User: The target is a bacterial GIY-YIG domain-containing protein.

Target sequence: MTYFVYILLCSDNTYYTGCTNNLDRRLKEHNNSKKGAHYTKIRRPVKLVYKKEFKILKNARRREKEIKNWTRERKKALLKEFE

Starting nanobody, numbered sequentially along its chain: EVQLVESGGGVVQPGGSLRLSCAASGFTIRYHAMYWYRQAAGIERELIASILPGLYTDYVKSVKGRFTISRDNSENTMYLQMNSLRAEDTGLYYCAKNKGDVIVLFSGRNPKYLYWGQGTLVTVSS

Co-folded model of the target and the binder:
């Protein structure tokens, strides 16, 4: 099974980090559904700006925790390197 | 190997419509950011539309309301429906796919972070 760690850019220019085994469905939930996270529901629309695939859930959760501990500026620096 | 093959270009009158296709292989389009670019003679390629996982779409002002980007995940194909075509829409149309883990946002796109198709020519003659 494939797991995804992802970062969303919210409408207020903040970031949300998550982990899922179905990226397509989860992104639809974030933007269009009651099943979305409270944080992103009140900051719609949200845009996917990072994704990384993992084969092992433990590794995905570790990466998710790492990114969640980053400052906003560290997340911006990662994303800016690829622009 | 990632491959993108555009089709559906042609000659149409102003006000007409065309639908472009981008057949993808070597990856599953469902999980990737994909784009349409166009290039008129003598200028750089212009990003005109994007589609992200979760069906988020975005357009440049000049095509918004006239063009619709979509995809069919079961056929691994992206489309661009172009309506109300104008002479200024004439150009070579490319599909593109994001490389790597970072999704390049609509503005500030760097071509070296994209895979490209060969392009399909659209001519709006009047």
């Amino acid at each position: 099974m494939t797991y995804f760690v992802y970062i969303l850019l919210c409408s207020d220019n903040t970031y949300y980090t998550g982990c899922t085994n179905n990226l397509d469905r989860r992104l639809k939930e974030h933007n269009n559904s009651k099943k979305g996270a409270h944080y992103t529901k009140i900051r719609r629309p949200v845009k996917l700006v990072y994704k990384k695939e993992f084969k092992i859930l433990k590794n995905a959760r570790r990466r998710e925790k790492e990114i969640k501990n980053w400052t906003r500026e560290r997340k911006k620096a990662l994303l800016k390197e690829f622009e | 190997e990632v491959q993108l093959v555009e089709s559906g270009g042609g000659v149409v009158q102003p006000g007409g419509s065309l639908r472009l296709s981008c057949a993808a292989s070597g990856f599953t389009i469902r999980y990737h950011a994909m784009y349409w670019y166009r290039q008129a003679a003598g200028i750089e390629r212009e990003l005109i539309a994007s589609i992200l996982p979760g069906l988020y779409t975005d357009y440049v002002k000049s095509v918004k309301g006239r063009f619709t980007i979509s995809r069919d995940n079961s056929e691994n194909t992206m489309y661009l429906q172009m309506n109300s075509l104008r002479a200024e829409d004439t150009g070579l149309y490319y599909c593109a796919k994001n490389k790597g883990d970072v999704i390049v946002l609509f503005s500030g796109r760097n071509p070296k972070y994209l895979y490209w198709g060969q392009g399909t020519l659209v001519t709006v003659s009047s």

All structures and outcomes here are computed predictions, untested by experiment.

What happens when the binder takes Arg30→Asn in CDR1 together with Asp101→Trp in CDR3?

Advisor: Predicted binding is weaker. In the starting design, our baseline, Arg30 forms a salt bridge with the target's Asp24. Asp101 forms another with the target's Lys52, rests against Tyr50 and shares a backbone hydrogen bond with Lys51. The variant has no reliable placement, so its contacts are unknown. Both swaps remove a paired charge, and either could be responsible.

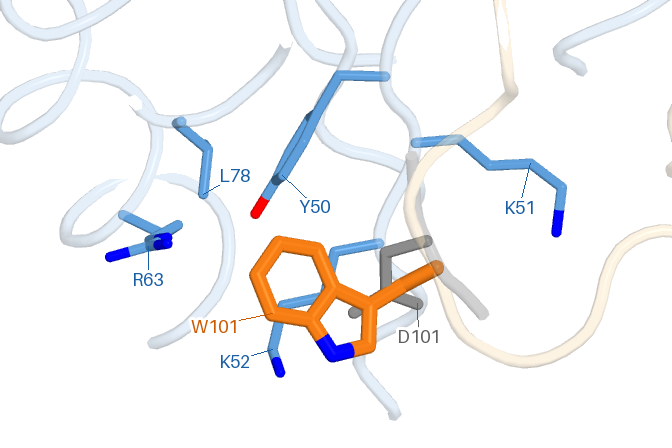
Asp101→Trp near the target's Tyr50, Lys51 and Lys52, with the old side chain gray, the new one orange and target residues blue. Only one of the repeated predictions is pictured each time, with dashes for its possible hydrogen bonds; the text follows the consensus of the predictions, so the two can differ.

User: What about Asp101→Thr alone?

Advisor: It ranks lower than the baseline, and its binding position is uncertain. Threonine could in principle keep the backbone hydrogen bond, so the likelier cost is the missing negative charge beside the target's Lys52.

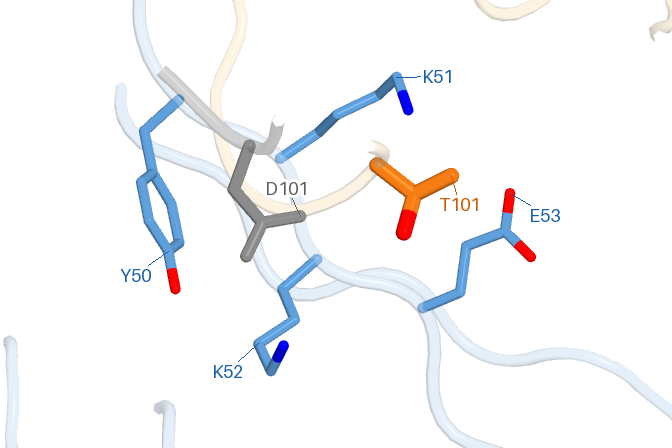
Asp101→Thr laid onto the baseline pose, beside the target's Tyr50, Lys51 and Lys52.

User: How does Pro53→Phe in CDR2 fare with Val102→Met in CDR3?

Advisor: Predicted affinity is lower. Pro53 sits against the target's Leu27 and Leu48, while Val102 meets Leu79 and Phe82 on a target helix. Both replacements are hydrophobic but larger, so crowding is plausible, though there is no dependable structure to show it.

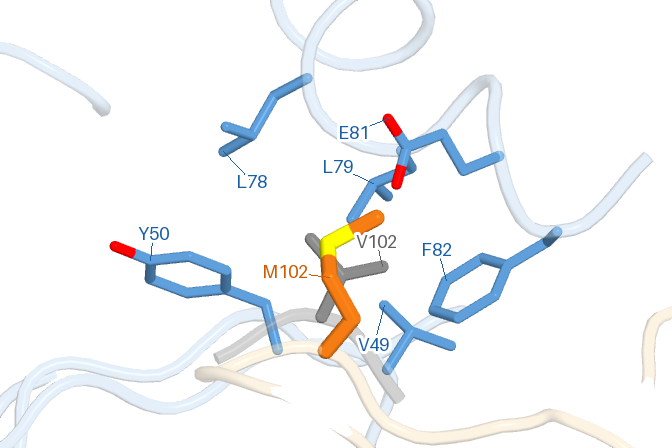
Val102→Met near the target's Leu78, Leu79 and Phe82.

User: And Ile103→Val in CDR3?

Advisor: This swap is predicted to diminish binding. Ile103 lies along a target strand, touching Leu48 and Val49 and hydrogen bonding to Val49 backbone to backbone. Valine is one carbon shorter and may fill that space less well, although its contacts are unresolved.

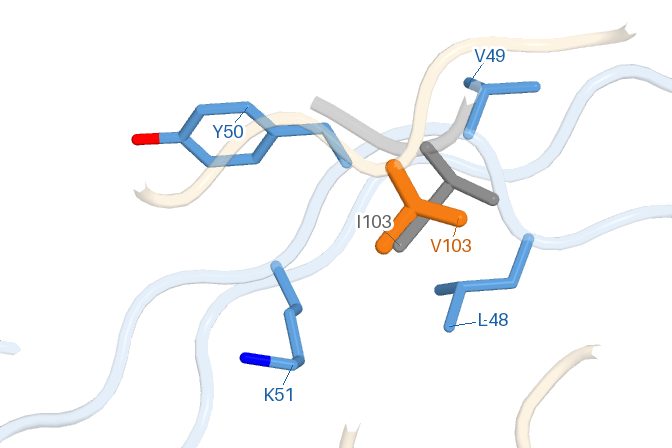
Ile103→Val beside the target's Leu48, Val49, Tyr50 and Lys51.

User: What does the neighboring Val104→Met do?

Advisor: Predicted binding is about the same, so the baseline keeps valine. Both side chains only graze the target's Phe82, which suggests that this position contributes little direct packing.

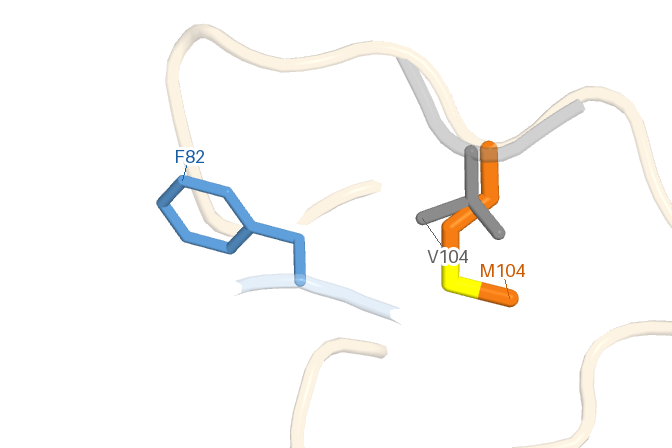
Val104→Met near the target's Phe82.

User: Suppose Pro53→Phe is paired with Ile103→Gly?

Advisor: The pair ranks lower, with no trustworthy binding arrangement. Glycine removes the side chain that met the target's Leu48 and Val49 and loosens the backbone, while phenylalanine adds bulk where proline met Leu27 and Leu48. This round cannot separate those effects.

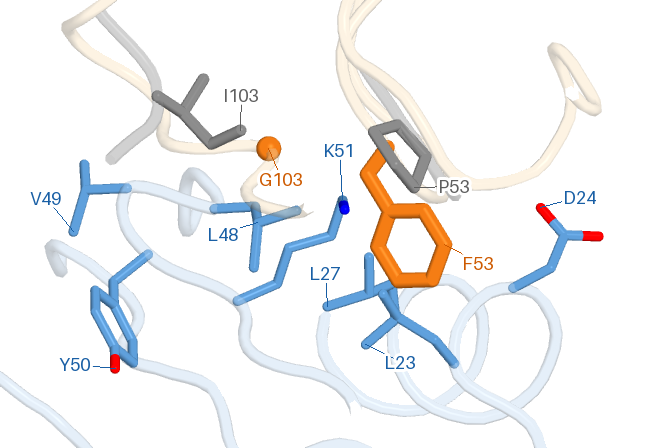
Pro53→Phe and Ile103→Gly laid onto the baseline pose, near the target's Leu27, Leu48 and Val49.

User: What about Pro53→Phe by itself?

Advisor: Predicted binding is weaker, so this swap is unfavorable even alone. The new ring cannot be placed with confidence. Proline is compact and restricts the backbone, and either property may help CDR2 fit against the target's leucines.

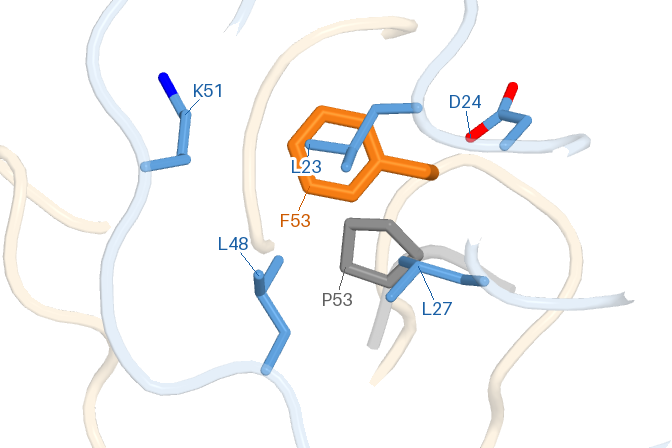
Pro53→Phe among the target's Leu23, Leu27 and Leu48.

User: How does Gly54→Glu in CDR2 compare?

Advisor: The modelled interface deteriorates. Gly54 hydrogen bonds through its backbone to the target's Asp24, whereas the variant finds no clear position. Glutamate might be repelled by that aspartate, or the loop may have trouble accommodating a side chain here.

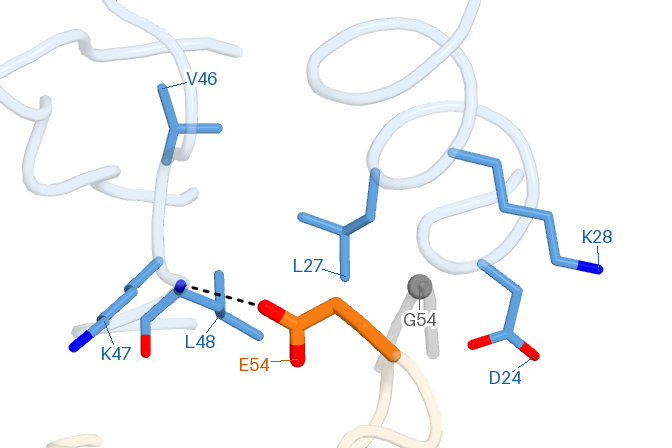
Gly54→Glu near the target's Asp24, Leu27 and Lys28.

User: And the opposite charge, Gly54→Lys?

Advisor: Predicted affinity is lower here too, and no pairing with the target's Asp24 can be established. Since both charges fare poorly, glycine's small size or backbone freedom is a better explanation than repulsion alone.

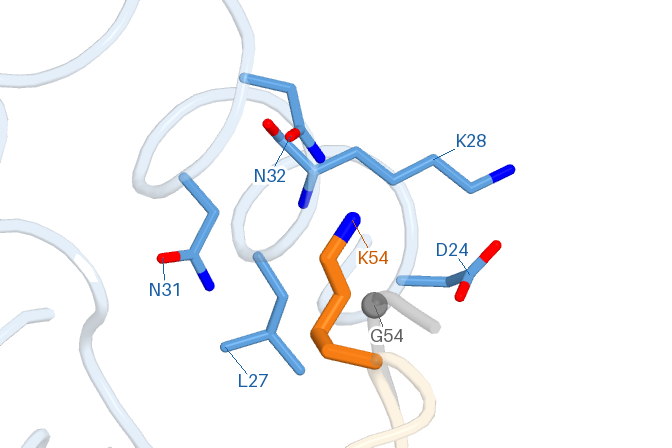
Gly54→Lys near the target's Asp24, Lys28 and Asn31.

User: What comes of Asp101→Lys with Ile103→Met?

Advisor: Together they are predicted to diminish binding. Lysine puts a positive charge where aspartate paired with the target's Lys52, and flexible methionine replaces the branched side chain against the target's Leu48 and Val49. Either could unsettle the pairing along that strand, but the variant's geometry is too uncertain to tell.

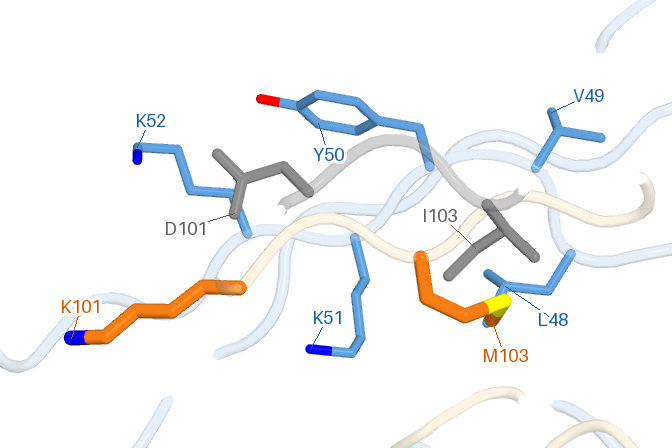
Asp101→Lys and Ile103→Met laid onto the baseline pose, along the target's Leu48 through Lys52.

User: How about Tyr31→Asn in CDR1?

Advisor: Predicted binding is stronger, and this becomes the baseline. Asparagine touches the target's Phe4 as tyrosine did, so that contact needs no aromatic partner. Elsewhere, the binder's Arg109 gains a salt bridge to the target's Glu83, while the binder's Arg30 loses its bridge to Asp24. The smaller residue may let the loops settle differently, though the local contact does not explain the gain.

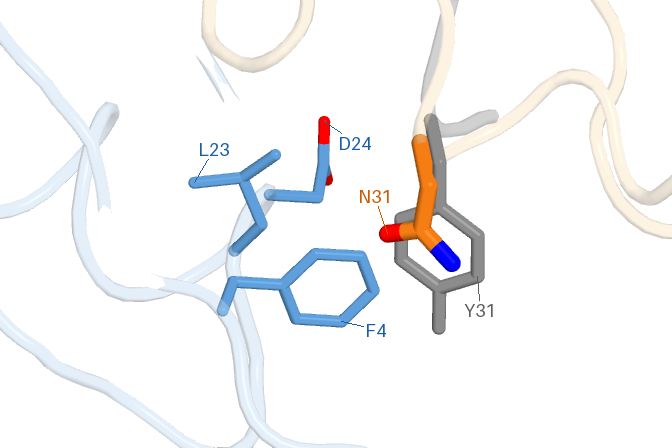
Tyr31→Asn near the target's Phe4, Leu23 and Asp24.

User: On that baseline, what do His32→Glu in CDR1 and Arg109→Ser in CDR3 do?

Advisor: The modelled interface improves, and both swaps carry forward. His32 touched and hydrogen bonded to the target's Lys51, and glutamate now forms a salt bridge with it. Ser109 gives up the bridge to the target's Glu83 and makes no lasting contact, while the binder's Asn31 picks up the target's Leu23. The new charge pair plausibly outweighs the lost one, but neither swap is tested alone.

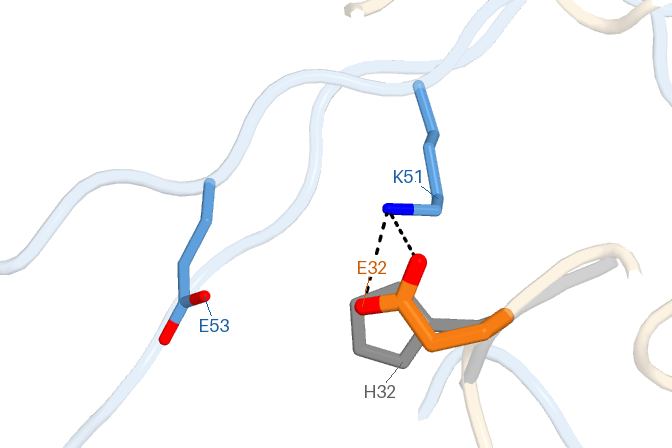
His32→Glu beside the target's Lys51 and Glu53.

User: What happens now with Pro53→Phe and Val102→Thr?

Advisor: Predicted binding is far weaker, with no settled placement. In this baseline, Pro53 nestles against the target's Leu23 and Leu48, and Val102 against its Leu78, Leu79 and Phe82. Phenylalanine was unfavorable earlier, and threonine brings a hydroxyl to a hydrophobic patch, which may add to the cost.

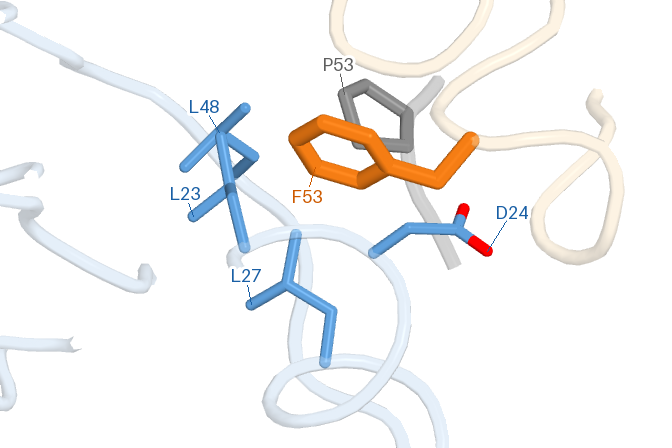
Pro53→Phe laid onto the baseline pose, near the target's Leu23, Leu27 and Leu48.

User: And Pro53→Tyr alone?

Advisor: It ranks far lower. Proline's contacts with the target's Leu23 and Leu48 give way to an undefined arrangement. As with phenylalanine, the aromatic ring may be too large, or the loop may miss proline's rigidity.

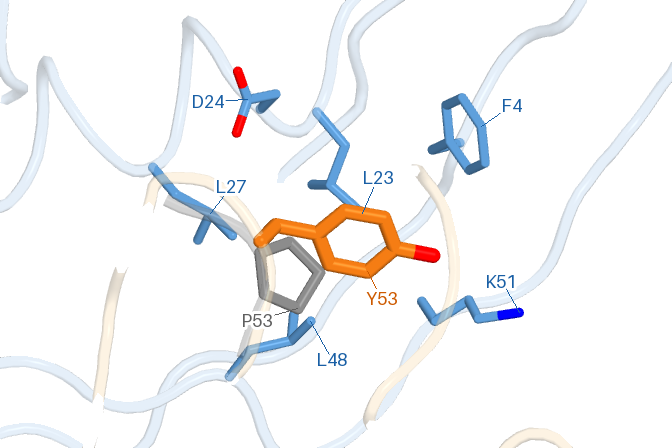
Pro53→Tyr near the target's Phe4, Leu23, Leu27 and Leu48.

User: What about Leu52→Ser with Gly54→Ile, both in CDR2?

Advisor: Predicted affinity is much lower. The binder's Leu52 only brushes the target's Lys47 and Leu48, while Gly54 supplies the backbone hydrogen bond to Asp24. The new contacts cannot be read reliably. Trouble from a bulky isoleucine would fit the other Gly54 rounds, but serine may also contribute.

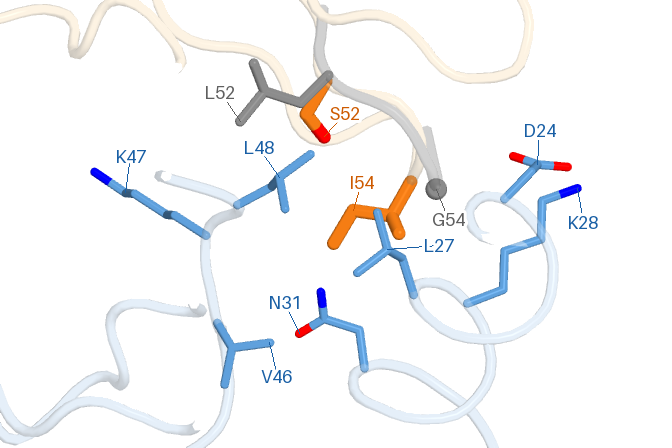
Leu52→Ser and Gly54→Ile near the target's Asp24, Lys47 and Leu48.

User: How does Arg30→Ser fare?

Advisor: It is predicted to boost binding and joins the baseline. Arg30 was touching the target's Asp24 without a salt bridge, and serine keeps that contact. The binder's framework Arg71 now forms a salt bridge with Asp24, while its Asn31 loses contact with the target's Leu23. A small, neutral residue may give Arg71 better access to the aspartate.

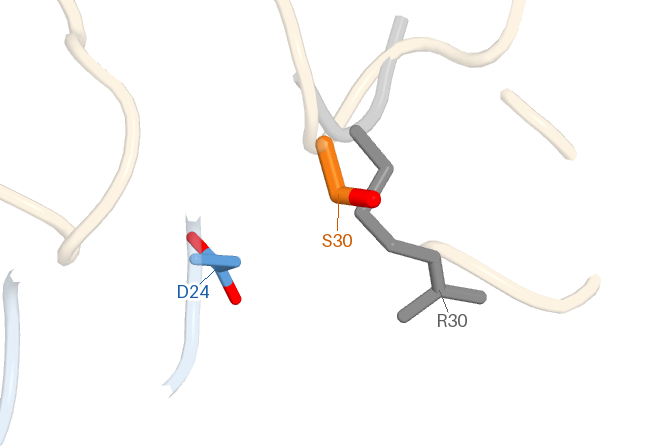
Arg30→Ser beside the target's Asp24.

User: Which design ranks highest overall, and what does this target want from a binder?

Advisor: The best design carries Arg30→Ser, Tyr31→Asn, His32→Glu and Arg109→Ser. It ranks far higher than the start, and its interface is predicted with moderate confidence.

Final sequence: EVQLVESGGGVVQPGGSLRLSCAASGFTISNEAMYWYRQAAGIERELIASILPGLYTDYVKSVKGRFTISRDNSENTMYLQMNSLRAEDTGLYYCAKNKGDVIVLFSGSNPKYLYWGQGTLVTVSS

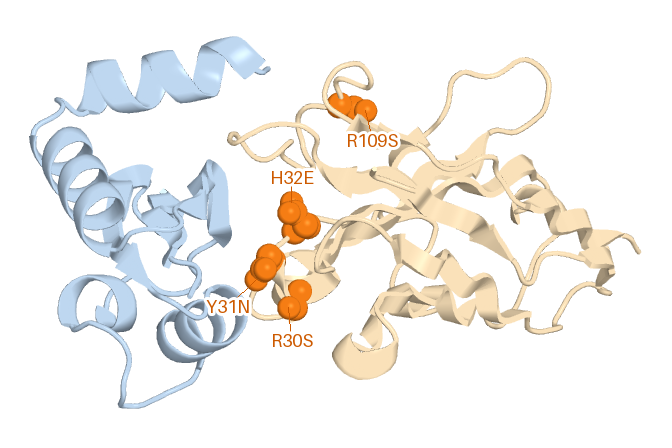
The whole final complex, with the target pale blue, the binder pale orange and side chains that differ from the start as orange spheres.

The predictions favor a CDR3 that pairs its backbone with the target strand at Val49 and Lys51. There the binder does best with a negative Asp101 facing the target's Lys52 and a branched, hydrophobic Ile103 against Leu48 and Val49. The binder's Val102 covers the target's Leu79 and Phe82, and its Tyr113 also meets Phe82.

In CDR2, they favor compact Pro53 against the target's leucines and Gly54 with its backbone bonded to Asp24. In CDR1, they favor small polar residues at positions 30 and 31, with the target's Asp24 left to the binder's Arg71. An acidic Glu32 opposite the target's Lys51 also looks suitable, though it is assessed only alongside Ser109.

The changes to avoid, by these predictions, are aromatic rings at binder position 53, large side chains of either charge at 54, loss of the negative charge at 101 and a shorter side chain at 103.